Researcher: The target is a DUF6894 domain-containing protein from Methylobacterium, with this sequence: MPRYFFDIHGDVAAVSDTEGAVFANRDEAGKHAAQILAEIALNNPPENGCCHLLALVRDEAERVVFTTTLNVVGKPVDAPILLPGCRVGAVRTHSPAV

The starting design is an 87-residue minibinder: QNSSYQKALARLAPGKLVLEYKNKNGQEGPLTRLALIFMLEISPEELKKLSKEELKDILKDFVKKKEYTEYIAYYKDEDGIEVLDIN

Where does it sit?

Modeller: Between a target helix carrying H32, I36, E39, I40 and N43 and strands carrying I8 and V15, beside a loop with acidic D17 and E19. All structures and binding effects here are computed predictions, not measurements. Each step is compared with the parent, the best design so far.

Researcher: What does T32→N do? Binder T32, in strand 2, rests against target E39 and hydrogen-bonds to it through both backbone and side chain.

Modeller: Predicted binding is much weaker. N32 keeps only the backbone bond, and binder A35 also loses contact with E39. Threonine's short, branched shape probably positions its hydroxyl in a way asparagine's amide cannot copy.

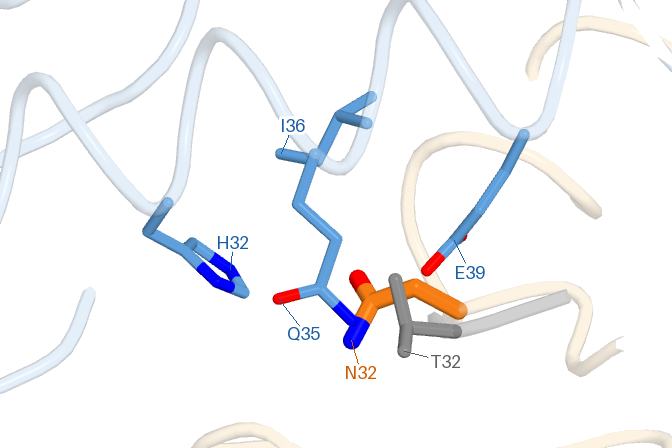
T32→N near target H32, I36 and E39, with the old side chain gray, the new one orange and target residues blue. The close-ups each come from a single predicted structure, whose polar contacts are dashed; the text counts only contacts that most of the models share.

Researcher: And P14→S? That helix 1 proline lies against target F23 and H32.

Modeller: It scores above the parent and is carried forward. S14 touches only H32, and binder E45 loses its hydrogen bond to target T18. The contacts don't explain the gain, though removing proline may ease strain in the helix.

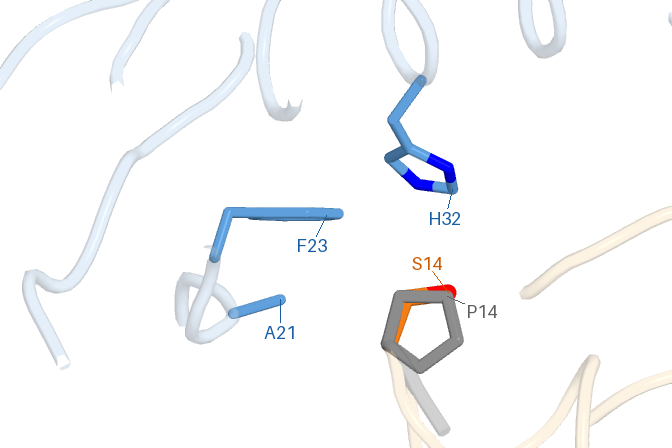
P14→S beside target A21, F23 and H32.

Researcher: What about I42→Y, at a binder loop position with no lasting target contact?

Modeller: The modelled interaction gets far weaker. Tyrosine finds no steady partner either. Elsewhere, binder F38 reaches target L53, while binder P30 and R33 lose packing against target E39 and E19, respectively. The larger ring may disturb the binder's own shape.

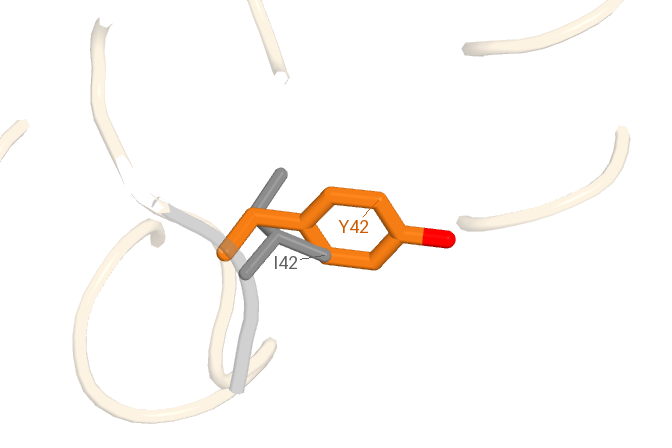
I42→Y, with no target residue near enough to draw.

Researcher: Next is K16→Y + F38→L. Binder K16 grazes target E19, while F38, on helix 2, nestles among target I8, G10, A13, V15 and I40.

Modeller: The pair scores far below the parent. Y16 stays marginal, and L38 gains target A14 but loses I8 and G10. Leucine may underfill that hydrophobic patch, although this step cannot separate the swaps.

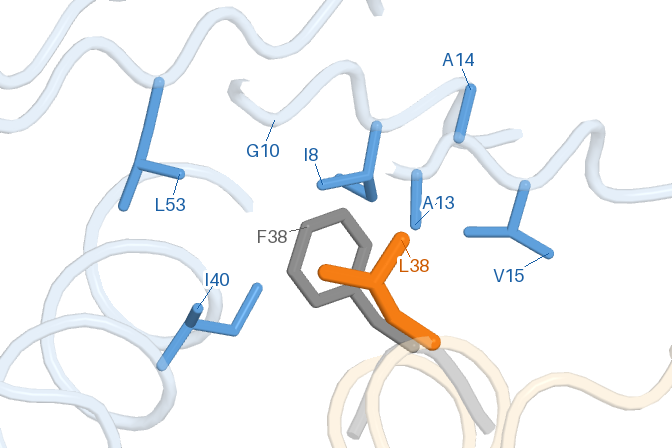
F38→L among target I8, G10, A13, V15 and I40.

Researcher: How does E28→V + A35→F fare? Binder E28 only brushes target L42, and A35, on helix 2, meets target E39.

Modeller: Predicted binding is far weaker, and the binder has no reliable placement. I suspect a ring cannot fit where alanine faces the target helix, but E28→V may contribute.

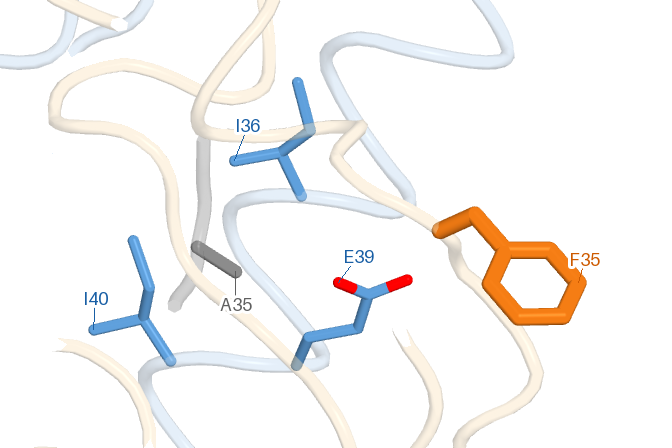
A35→F laid onto the parent's pose, near target I36, E39 and I40.

Researcher: What of R33→N? This loop arginine forms salt bridges with target D17 and E19.

Modeller: The modelled interaction gets stronger, making this the new parent. N33 has no persistent target contact, while binder S14 gains a hydrogen bond to target H32. Exposed salt bridges often earn little after the cost of shedding water, and asparagine may suit the loop better, but that is inference.

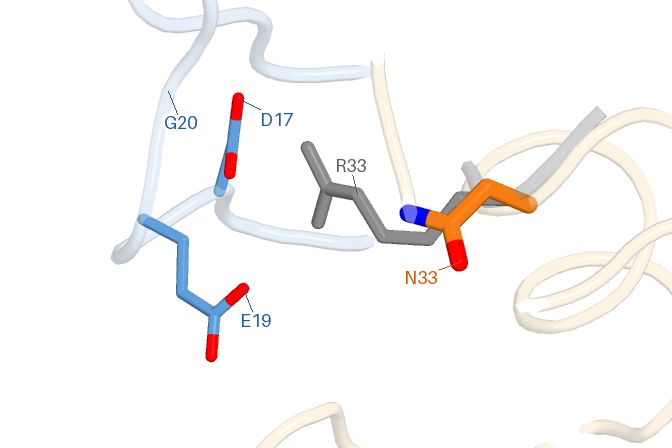
R33→N beside target D17, E19 and G20.

Researcher: Then S14→A + K48→Y? Binder S14 has that bond to H32, and K48, in helix 3, hardly reaches target T18.

Modeller: This scores well below the parent. Binder A14 touches H32 without the hydrogen bond, while Y48 leans on target E19 and hydrogen-bonds to it. Losing serine's hydroxyl or lysine's charge near the acidic loop could be responsible.

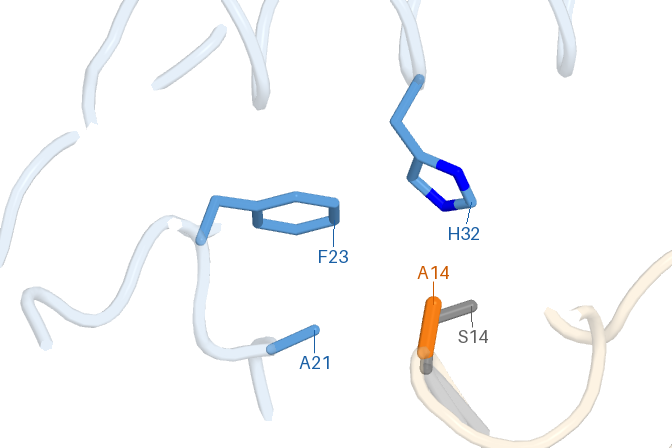
S14→A near target A21, F23 and H32.

Researcher: And F38→L alone? The parent's ring contacts target I8, G10, A13, A14, V15 and I40.

Modeller: Predicted binding is much weaker, with no dependable pose. This isolates the swap and suggests that being hydrophobic is insufficient: the patch seems to need phenylalanine's broad, flat ring.

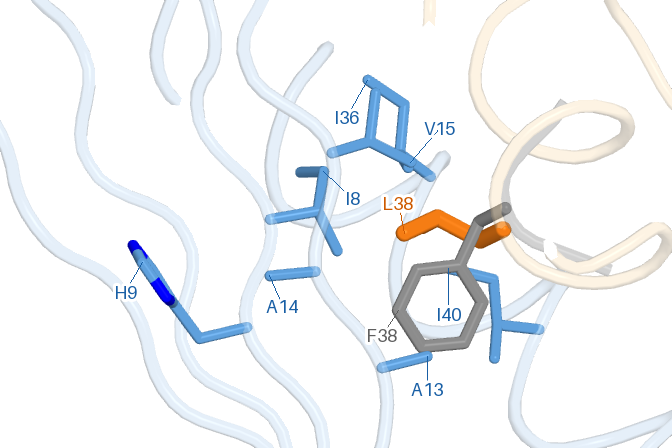
F38→L overlaid on the parent's pose, among target I8, A13, V15 and I40.

Researcher: What happens with T32→Y + M39→Y? Binder T32 hydrogen-bonds to target E39, and M39 lies along target I40, N43 and N44.

Modeller: The modelled interaction weakens sharply, and the binder's position becomes uncertain. Either ring might crowd the target helix, one replacing a compact residue and the other a flexible one.

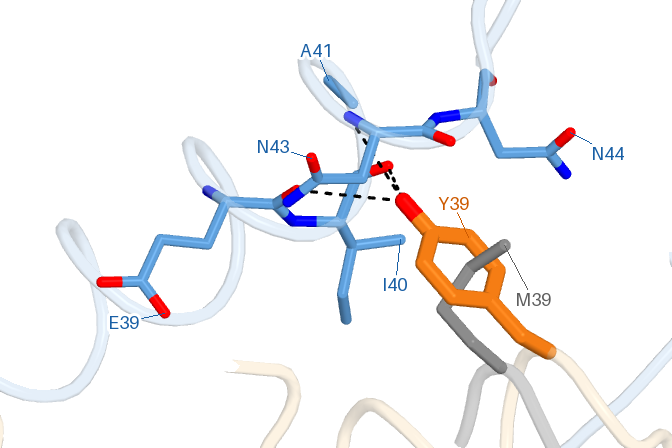
M39→Y near target I40, N43 and N44.

Researcher: How about T32→K + L34→Y? Besides the threonine bonded to target E39, this changes a helix 2 leucine touching target F6, D17 and I36.

Modeller: It scores far below the parent, leaving no trustworthy contacts to read. Lysine could complement E39's charge, but probably cannot reproduce threonine's close fit. Tyrosine may also be too large at binder position 34.

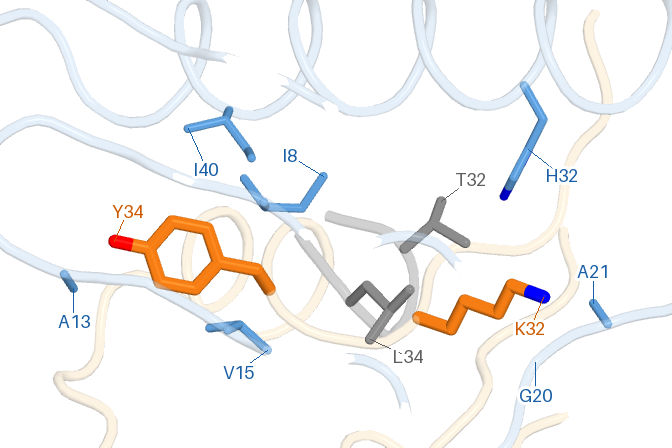
T32→K + L34→Y with target I8, V15, H32 and I40.

Researcher: And P30→L + F38→K? Binder P30, in strand 2, rests on target E39, and F38 covers the patch around target I8 and V15.

Modeller: Predicted binding is far weaker, and no convincing arrangement emerges. Burying a charge in that patch is a plausible cause, though the proline changes too.

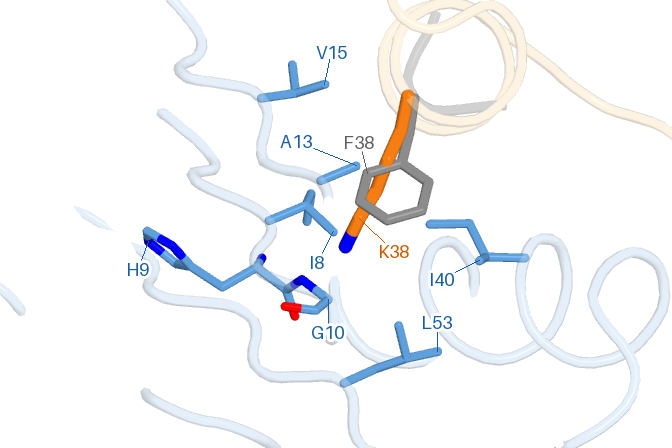
F38→K placed on the parent's pose, near target I8, V15, I40 and L53.

Researcher: What about P30→I + I42→L? The proline contacts target E39, while binder I42 just skims target V15.

Modeller: Together they score far below the parent. Both new residues keep those contacts, but binder S14 loses its bond to target H32, and binder I37 and M39 lose packing against target V15 and N43, respectively. Binder K66 gains a hydrogen bond to N43. The swaps may shift how helix 2 sits.

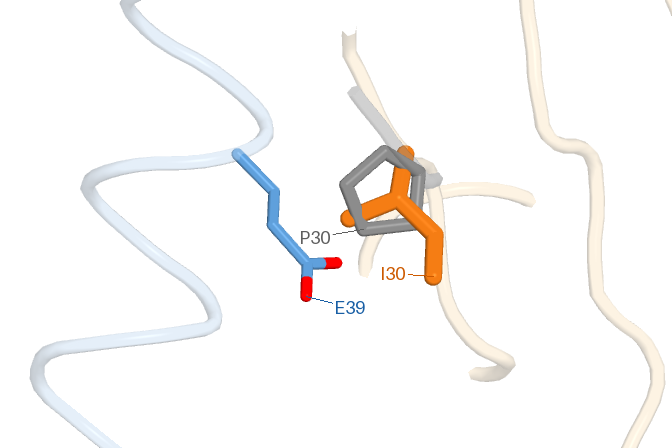
P30→I beside target E39.

Researcher: What does L34→I + P44→V do? Binder L34 touches target F6, D17 and I36, and P44, in helix 3, sits against target V15.

Modeller: Predicted binding is stronger, so both swaps stay. I34 trades target F6 for I8 and V15, while V44 only brushes the target from V15 to E19. Binder K16 gains a salt bridge to target E19, binder A35 reaches target I36, and binder E45 regains its bond to target T18. The binder may seat more snugly, but neither swap can take sole credit.

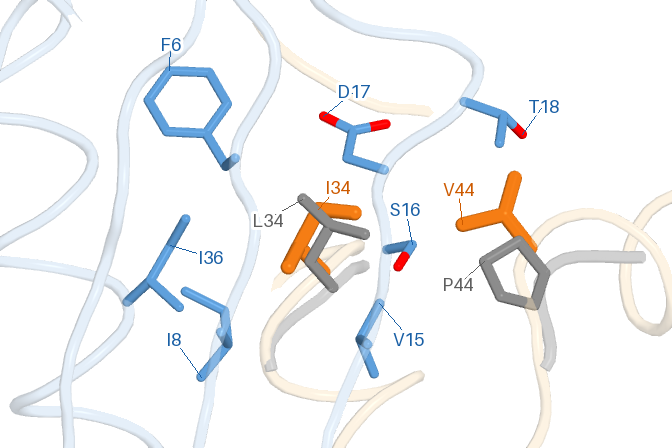
L34→I + P44→V with target F6, I8, V15, D17 and I36.

Researcher: And T32→W, replacing the threonine hydrogen-bonded to target E39?

Modeller: The modelled interaction gets much weaker, without a credible pose. Tryptophan lacks the hydroxyl and adds considerable bulk. Taken with the asparagine result, this suggests a specific need for threonine's geometry.

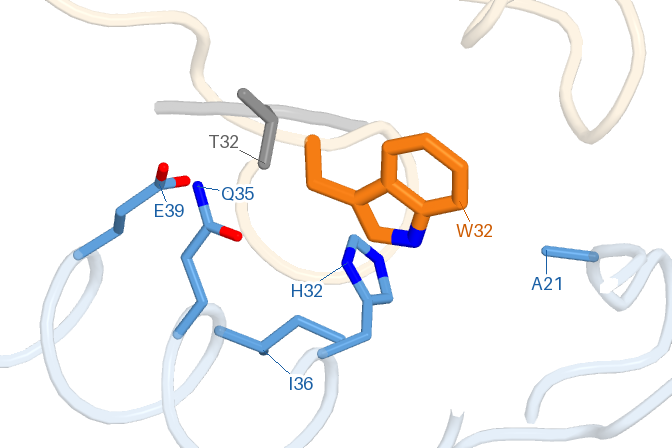
T32→W near target H32, Q35, I36 and E39.

Researcher: How does L31→Y + T32→L do? Binder L31 lies against target E39 and N43, next to T32's bonds with E39.

Modeller: It scores far below the parent, and the docking is unresolved. Leucine's side chain cannot hydrogen-bond, which fits the other swaps at position 32, although the tyrosine may add its own cost.

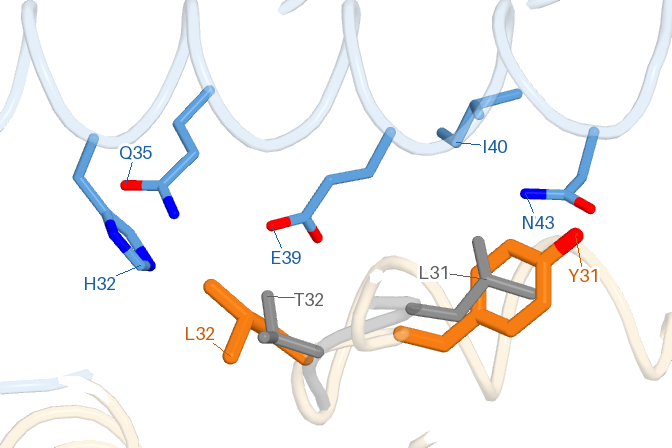
L31→Y + T32→L beside target Q35, E39 and N43.

Researcher: What about A35→F by itself? That alanine now contacts target I36, E39 and I40.

Modeller: Predicted binding is much weaker, and the binder cannot be placed reliably. So this swap is damaging even without E28→V, probably because the helices approach too closely to admit a ring.

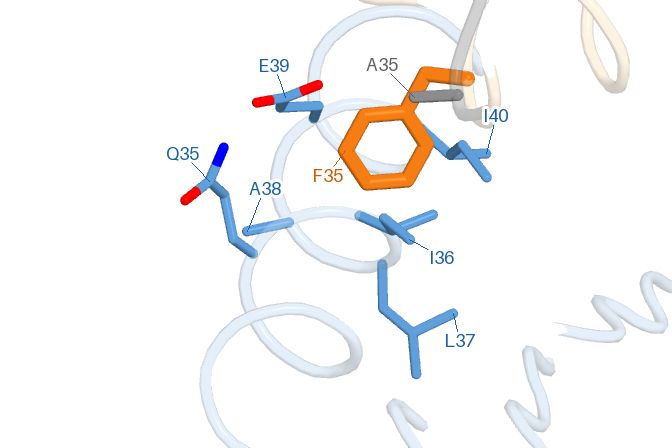
A35→F superimposed on the parent's pose, against target I36, E39 and I40.

Researcher: And V44→E? The valine lightly touches the target stretch from V15 to E19.

Modeller: The modelled interaction becomes far weaker, with no well-defined pose. Repulsion from target D17 and E19 is a likely reason, since uncharged proline and valine are both accommodated here.

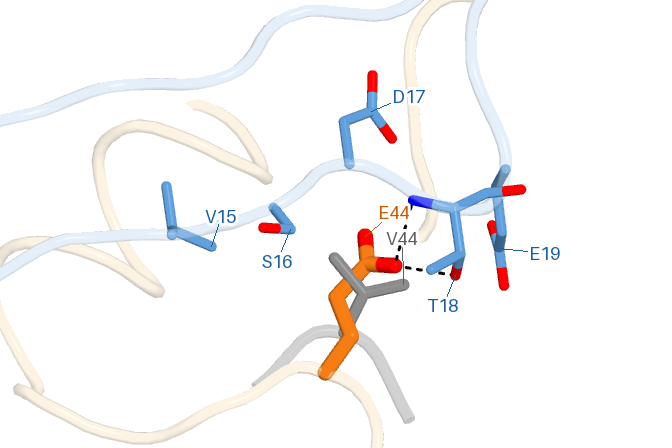
V44→E near target V15, D17, T18 and E19.

Researcher: Which design is best overall?

Modeller: The one carrying P14→S + R33→N + L34→I + P44→V. It scores far above the start, and its interface is predicted with confidence. Its sequence is: QNSSYQKALARLASGKLVLEYKNKNGQEGPLTNIALIFMLEISVEELKKLSKEELKDILKDFVKKKEYTEYIAYYKDEDGIEVLDIN

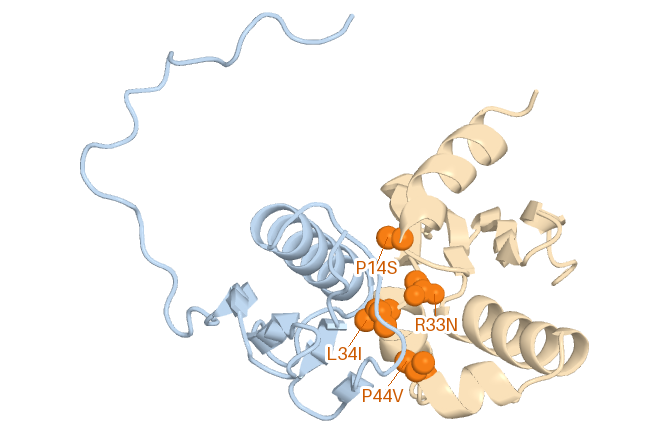
The final complex, with the target pale blue, the binder pale orange and side chains changed from the start as orange spheres.

Researcher: So what does this target want from a binder?

Modeller: The predictions favor a closely fitted hydrophobic face on binder helix 2. That means aromatic F38 over target I8, V15 and I40, small A35 against the target helix, and an aliphatic residue at 34, with I37 and M39 alongside. Isoleucine at 34 is supported only together with valine at 44.

They also favor threonine at binder position 32, bonding to target E39 through backbone and side chain. Binder Y21, K66 and Y68 hydrogen-bond to target N43, though no swap tests them. At the binder's edges, serine is preferred to proline at 14, and asparagine to arginine at 33, despite the lost salt bridges.

In the binder, the predictions argue against replacing T32, enlarging A35, shrinking F38, putting tyrosine at 42, or placing a negative charge at 44, beside the target's acidic loop.